# Fitting a nanobody to the strand surface of a secreted bacterial protein

The surface this nanobody covers is a set of β-strands on a secreted protein from Pseudomonadota. It has a hydrophobic patch, bordered by polar and charged residues from the strands and nearby loops.

Target sequence: MRILPSLVLAAGLLSGSAAWADPVPADKMDYVGNWQGKDMQLSLSKEGKVEYKRGRPNDQVNLSIDLKGFKGNNFEAGVAFVRTTFVVSKPPHREDGKWKMTVDGVELTRAD

Starting nanobody (VHH): QLQLQESGPGLVKPSETLSLTCTVSGGSVATSFILWSWIRQPPGKGLEWIGHISHVGDAKYNPSLKNRVTISVDTSKNQFSLKLSSVTAADTAVYYCARTDMLTGKITSRGQGTLVTVSS

In silico complex, binder last:
């Protein structure tokens, strides 16, 4: 049987395993932290682990997912082959002594 | 509690376009890992998936309908919509909008449904 492109396997092996997410790039480190807004919690680690809660208890999305990268201000995250985009209309910035960003239309404040 | 409500004409003439809107309340259409779906049930038949869309506009359609169907999302109005062109009597059905978990495929919320009759 013909071998599949080894580049995909090598990238997985060099990154240590499928259990590791892609690390947050140096120019995106302001995204790292624990963010809270109306009916949304978003936590991003330096290692690219994302904890995401959205909505009320009876219709809540509640996921532990892996960062898949940034495109402009937006980032993608998911598990295995399923990924989706988090739309960041206002990237991390300082406002009244707090870190703020707007994700999927929700203003978030970072707890640090 | 999240609610979905279908709206649009209940009577559509053959060859015209069926147009429905789903208004979401008590939650946000702009939610990652959710698919906003349209399904229908013709009289005396089972449920048929029409298609779905994510909040960033990535849509997929039932292959049997894809030449005639368009699903759109408007996050500023908290709505998503269905257009089905060139309708015939075979398109008479109860139409439902639904919230579907992207990972499991499970419907987590569904509208009450609206009957659309295709008739002269």
């Amino acid at each position: 049987m013909r071998i599949l492109p080894s580049l995909v396997l090598a990238a997985g092996l060099l990154s240590g395993s499928a259990a590791w997410a892609d690390p947050v790039p140096a120019d995106k480190m302001d995204y790292v932290g624990n963010w809270q807004g109306k009916d949304m919690q978003l936590s991003l680690s330096k290692e690219g682990k994302v904890e995401y809660k959205r909505g009320r208890p009876n219709d809540q999305v509640n996921l532990s997912i892996d960062l898949k990268g940034f495109k402009g201000n937006n980032f993608e995250a998911g598990v295995a082959f399923v990924r989706t985009t988090f739309v960041v209309s206002k990237p991390p910035h300082r406002e009244d002594g707090k870190w703020k960003m707007t994700v999927d239309g929700v203003e978030l404040t970072r707890a640090d | 509690q999240l609610q979905l409500q279908e709206s649009g004409p209940g009577l559509v003439k053959p060859s015209e376009t069926l147009s429905l809107t789903c208004t979401v309340s008590g939650g946000s259409v702009a939610t990652s890992f959710i698919l906003w779906s349209w399904i229908r049930q013709p009289p005396g038949k089972g449920l048929e998936w029409i298609g779905h869309i994510s909040h960033v506009g990535d849509a997929k359609y039932n292959p049997s309908l894809k030449n005639r169907v368009t699903i759109s999302v408007d996050t500023s109005k908290n709505q998503f919509s269905l257009k089905l062109s060139s309708v015939t009597a075979a398109d008479t059905a109860v139409y439902y909008c639904a919230r579907t978990d992207m990972l499991t495929g499970k419907i987590t919320s569904r509208g009450q449904g609206t009957l659309v009759t295709v008739s002269s």

All structures and outcomes here come from computational prediction of the interface, and none is measured. Residues are numbered sequentially along each chain, without an antibody numbering scheme. Each variant is a single swap in the binder, made on the best design so far.

## The hydrophobic patch and the loops around it

F33Y, in CDR1, makes predicted binding far weaker. In the starting design, binder F33 lies against target L63, I65, G78, T84 and F86, whereas the tyrosine variant has no reliable placement on the target. Tyrosine adds only a hydroxyl, so the likely problem is that this mostly nonpolar site lacks either the room or a hydrogen-bond partner for it. F33 stays.

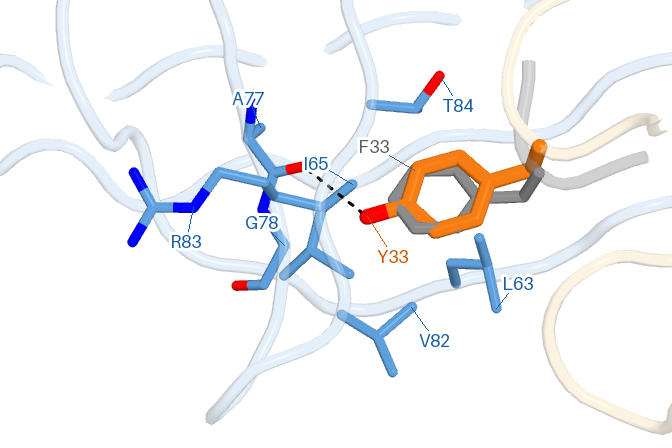
F33Y, with the old side chain in gray, the new one in orange, and target residues including L63, I65, G78 and T84 in blue. In every panel, a dashed line is a polar contact in that particular model; the text goes by what most predictions agree on, which may be fewer bonds.

With M102W, in CDR3, the nanobody is expected to be a much weaker binder. The methionine rests on target V82 and T84, and with tryptophan there the modelled complex becomes uncertain. A flexible chain can bend to follow a strand surface, and a broad, rigid indole probably cannot fit the same space. The swap is dropped.

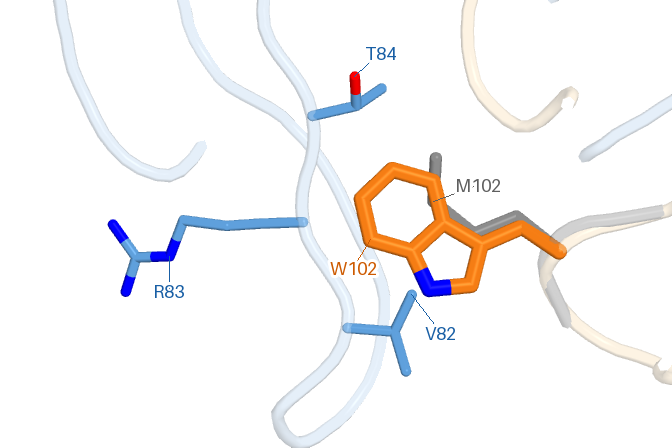
M102W laid onto the earlier design's pose, beside target V82, R83 and T84.

S54T, in CDR2, leaves predicted binding about the same. Neither serine nor threonine at this binder position keeps a consistent contact with the target, which may be why the extra methyl group matters so little. The neighbouring binder H55 gains a hydrogen bond to the backbone of target T85, without a clear overall benefit. The starting design remains the best design so far.

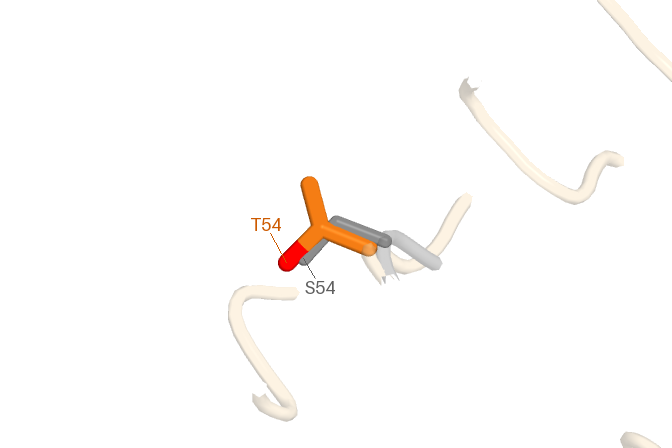
S54T, with no target residue close enough to be drawn.

F33L gives a far weaker predicted binder. Leucine keeps the position hydrophobic, but the ring's contacts with target L63, I65, G78, T84 and F86 give way to a complex that cannot be modelled with confidence. Together with the tyrosine result, this suggests that the site needs the size and flat shape of phenylalanine as well as its nonpolar character. F33 is kept.

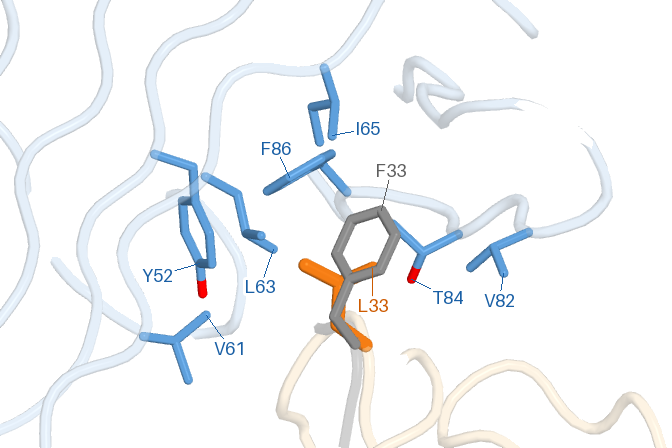
F33L among target residues including L63, I65, V82, T84 and F86.

## The borders of the patch, at target D59, V61 and T85

After R99Y, in CDR3, predicted binding is much weaker. Binder R99 donates a hydrogen bond to the backbone of target D59, in a loop, and the tyrosine variant finds no dependable binding position. Arginine's reach and positive charge plausibly suit this acidic spot better than a neutral, rigid ring does. The arginine stays.

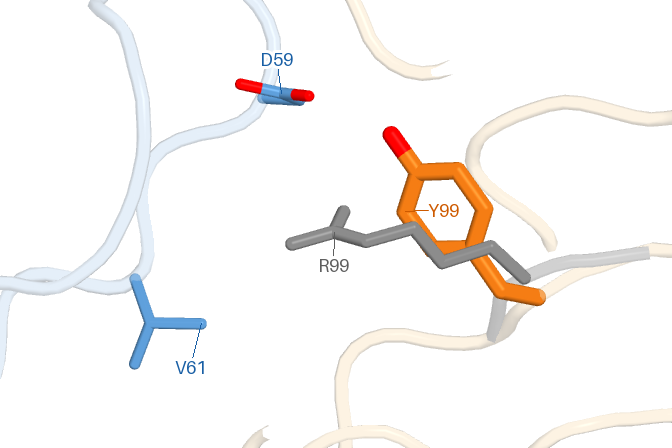
R99Y laid onto the earlier design's pose, near target D59 and V61.

I34M, in CDR1, makes no real difference to predicted binding. Isoleucine sits against target V61, while methionine only grazes it. Elsewhere, binder R99 trades its hydrogen bond to the backbone of target D59 for a salt bridge with that residue, and binder framework residue L2 loses contact with D59. These gains and losses may roughly cancel, and the swap is not carried forward.

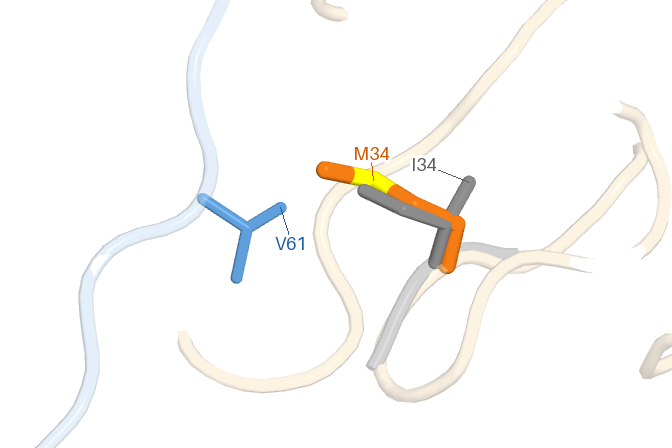
I34M next to target V61.

The CDR1 variant S32V is expected to bind far more weakly. Binder S32 nestles against target Y52 and F86 and hydrogen-bonds to target D104 and the backbone of T85. With valine, no trustworthy arrangement of the complex emerges. Valine has no hydroxyl and is branched close to the backbone, so it probably both removes polar bonds and crowds the site. S32 is retained.

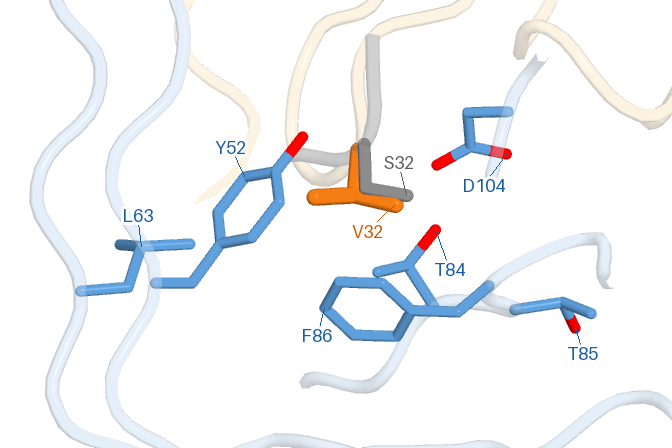
S32V with target residues including Y52, T85, F86 and D104.

V56R, in CDR2, sharply weakens predicted binding. The valine touches target T85, and the arginine variant cannot be placed reliably. Although the acidic target D104 is nearby, a long, charged side chain may be hard to accommodate where a compact one sat. There are no dependable new contacts to confirm that reading, and V56 stays.

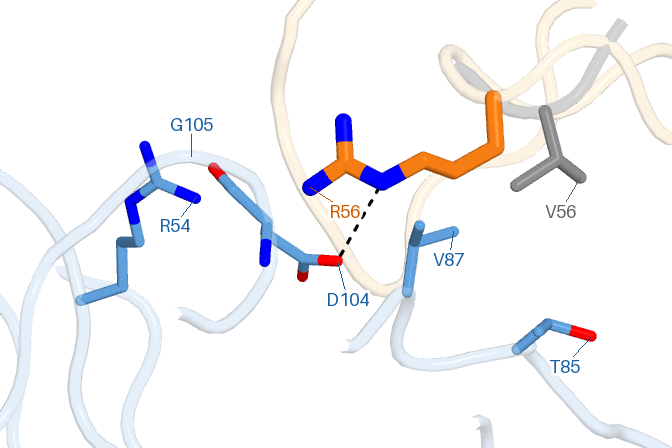
V56R with target residues including R54, T85, V87 and D104.

G26H, in CDR1, makes predicted binding stronger. The glycine only brushes target R56, and the histidine makes similarly marginal contact with target D59, so the contacts do not explain the gain. Replacing glycine generally restricts a loop's flexibility, which could help here, but that is conjecture. This variant becomes the best design so far.

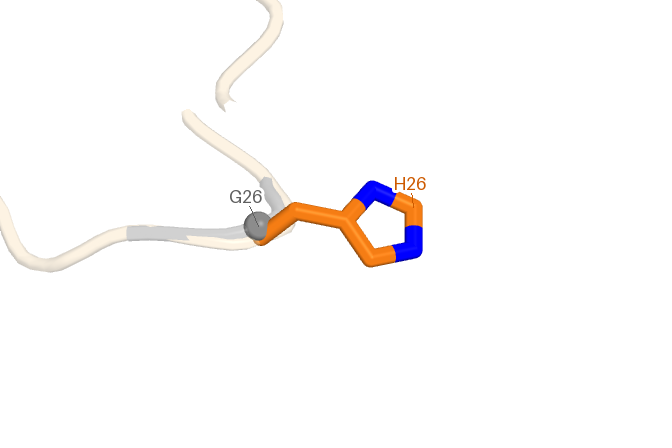
G26H with the old binder laid onto the new pose and no target residue close enough to be drawn.

With I34L, the nanobody is expected to be a stronger binder. Leucine lies against target V61, as isoleucine did. Binder R99 switches from the backbone hydrogen bond to a salt bridge with target D59, while binder L2 no longer rests on D59 and binder H55 no longer presses against target D104.

The same salt bridge appears with I34M without a net gain, so it is unlikely to be the whole explanation. Leucine may do better because it allows that rearrangement while staying in full contact with V61. The best design so far now carries G26H and I34L.

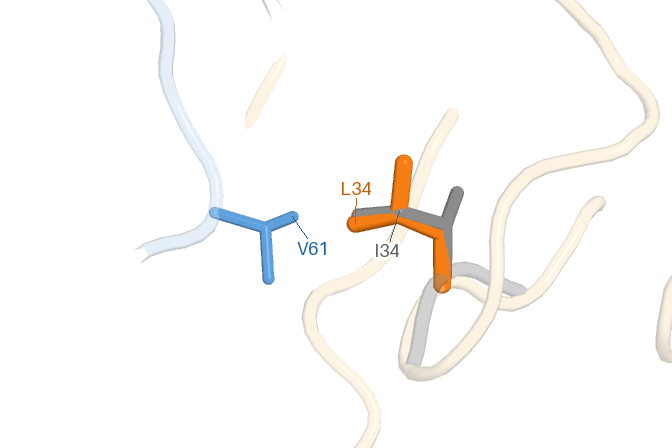
I34L next to target V61.

## Where CDR3 and CDR1 meet the strands

M102E leaves predicted binding far weaker. Methionine covers target V82 and T84, whereas glutamate keeps only V82, and binder S32 picks up contact with T84. The likely cost is a carboxylate partly shielded from water against a nonpolar surface. Considered alongside tryptophan, this points to a need for a flexible, uncharged side chain of moderate size, and M102 stays.

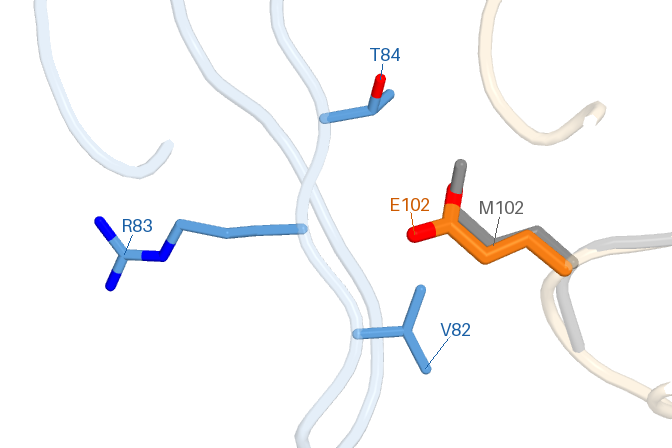
M102E beside target V82, R83 and T84.

For S28D, in CDR1, predicted binding is essentially unchanged. The serine's hydrogen bond to target R54 becomes a salt bridge. Binder H26 also gains a backbone hydrogen bond to target R56, while binder H55 regains its packing against target D104 and loses a hydrogen bond to the T85 backbone that it has in the best design so far. A surface charge pair has to compete with water, which may be why it offers no clear advantage over the neutral bond. The swap is not kept.

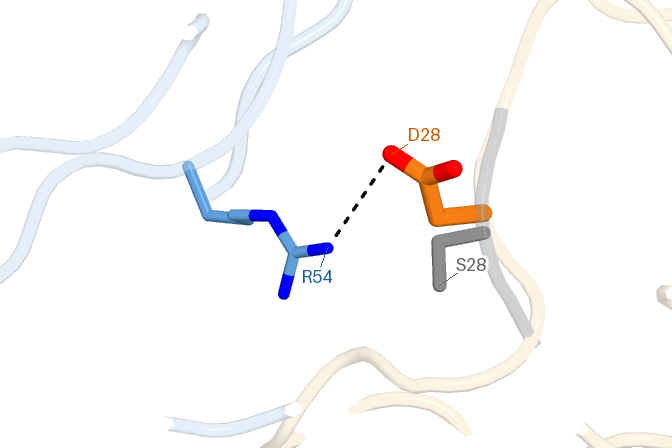
S28D next to target R54.

S32P is expected to give a much weaker binder. Proline still touches target Y52 and F86 and adds T84, but the serine's hydrogen bonds to D104 and the T85 backbone are gone. The effect also spreads: binder F33 gains contact with target R83, binder M102 comes away from target T84, and binder L103 leaves target L63 and V79.

Valine and proline both lack serine's hydroxyl, so nonpolar contact seems unable to replace the hydrogen bonding here. Proline may also distort the loop. The serine remains.

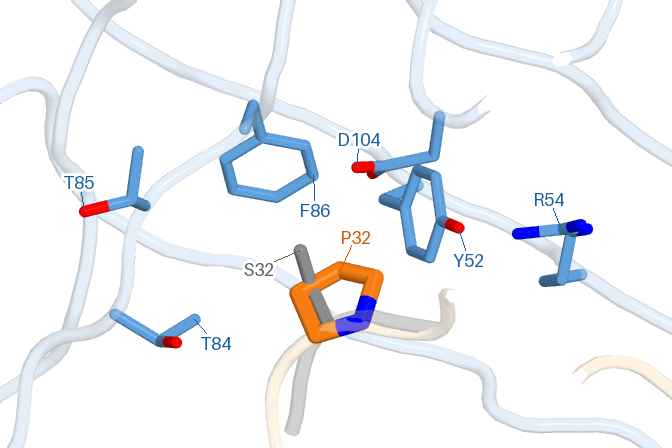
S32P among target residues including Y52, T84, T85, F86 and D104.

## Around target D104 and R54

H55R, in CDR2, brings a large drop in predicted binding. In the best design so far, binder H55 hydrogen-bonds to target D104 and the backbone of T85. With arginine, the binder's position on the target becomes uncertain. A positive charge near an aspartate is attractive in principle, but arginine is probably too long to reproduce the histidine's geometry. The swap is discarded.

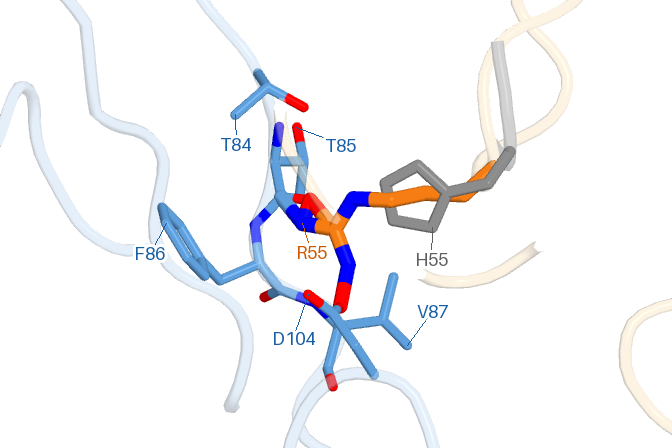
H55R with target residues including T85, F86, V87 and D104.

Under H55E, predicted binding is far weaker. The histidine's bonds to target D104 and T85 again give way to a complex with no well-defined arrangement. Glutamate normally cannot donate a side-chain hydrogen bond and would tend to repel D104. Since both charges fare badly, the position appears to favor a compact hydrogen-bond donor, and H55 stays.

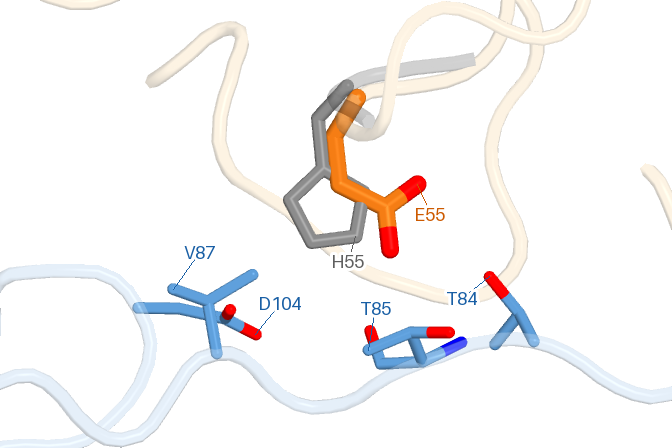
H55E laid onto the earlier design's pose, near target T84, T85, V87 and D104.

The CDR1 swap T31E is expected to bind about as well as the best design so far. Like threonine, glutamate leans on target R54, and it forms no salt bridge despite the opposite charges. Binder S28 loses its hydrogen bond to R54, binder A30 its contact with target D104, and binder S32 its contact with target Y52. General electrostatic attraction might offset those losses, though the contacts alone do not explain the even result. T31 is kept.

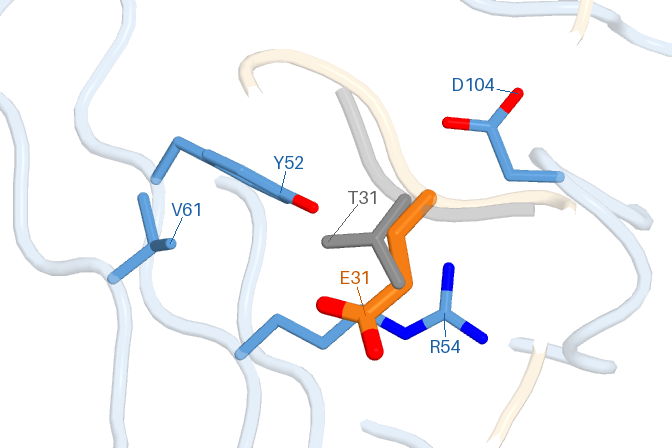
T31E with target Y52, R54, V61 and D104.

A30T, also in CDR1, yields a stronger predicted binder. The alanine makes a backbone hydrogen bond to target R54 and touches target D104. Threonine keeps these contacts and adds side-chain hydrogen bonds to R54 and to the backbone of D104.

Nearby, binder T31 gains contact with target V61, and binder S32 gains a backbone hydrogen bond to target Y52 while losing its bond to the T85 backbone. Binder V56 also comes off T85. The gain plausibly comes from a small hydroxyl-bearing side chain that links R54 and D104 without giving up what alanine did. A30T is carried forward.

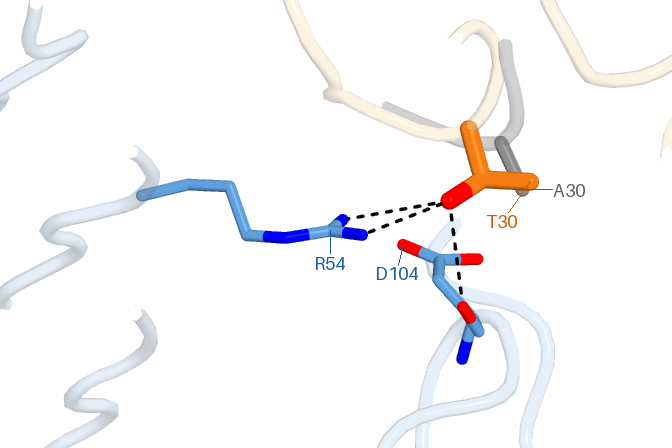
A30T with target R54 and D104.

## The whole interface

The best design overall combines G26H, A30T and I34L. It is expected to be a far stronger binder than the starting nanobody, and its interface is modelled with confidence.

Final sequence: QLQLQESGPGLVKPSETLSLTCTVSHGSVTTSFLLWSWIRQPPGKGLEWIGHISHVGDAKYNPSLKNRVTISVDTSKNQFSLKLSSVTAADTAVYYCARTDMLTGKITSRGQGTLVTVSS

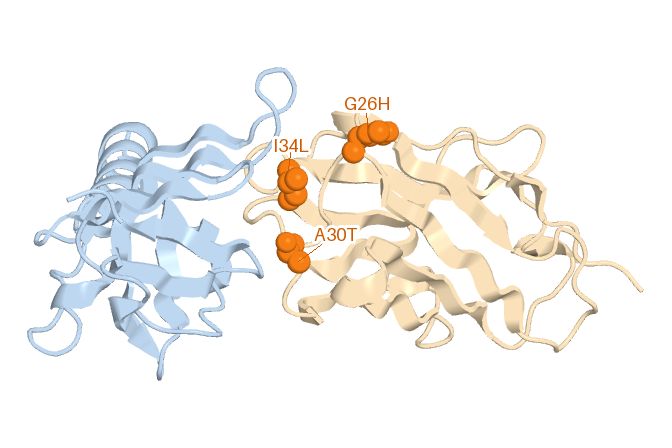
The final complex, with the target in pale blue, the binder in pale orange, and the side chains changed by G26H, A30T and I34L as orange spheres.

On the hydrophobic patch, the predictions favor closely fitted nonpolar side chains. Binder position 33 calls for phenylalanine, which covers target L63, I65, G78, V82, T84 and F86. A flexible methionine at binder 102 suits target V82 and T84, and leucine is the best of the residues tried at binder 34, against target V61. Binder L103 covers target L63, V79 and V82, though no swap tests it.

Around the patch, the predictions favor compact hydrogen-bonding residues: binder T30 at target R54 and D104, binder S32 at target Y52 and D104, and binder H55 at target D104 and the T85 backbone. The longer binder R99 pairs with target D59. Histidine is preferred to glycine at binder 26, for reasons the contacts leave open.

The predictions argue against a hydroxyl or a smaller side chain at binder 33, a bulky ring or negative charge at 102, and removing the hydroxyl at 32. They also disfavor long charged residues at 55, arginine at 56 and tyrosine at 99. Acidic residues at binder 28 or 31 are tolerated near target R54 but bring no clear gain, so on this surface, fit and hydrogen-bond geometry appear to count for more than added complementary charge.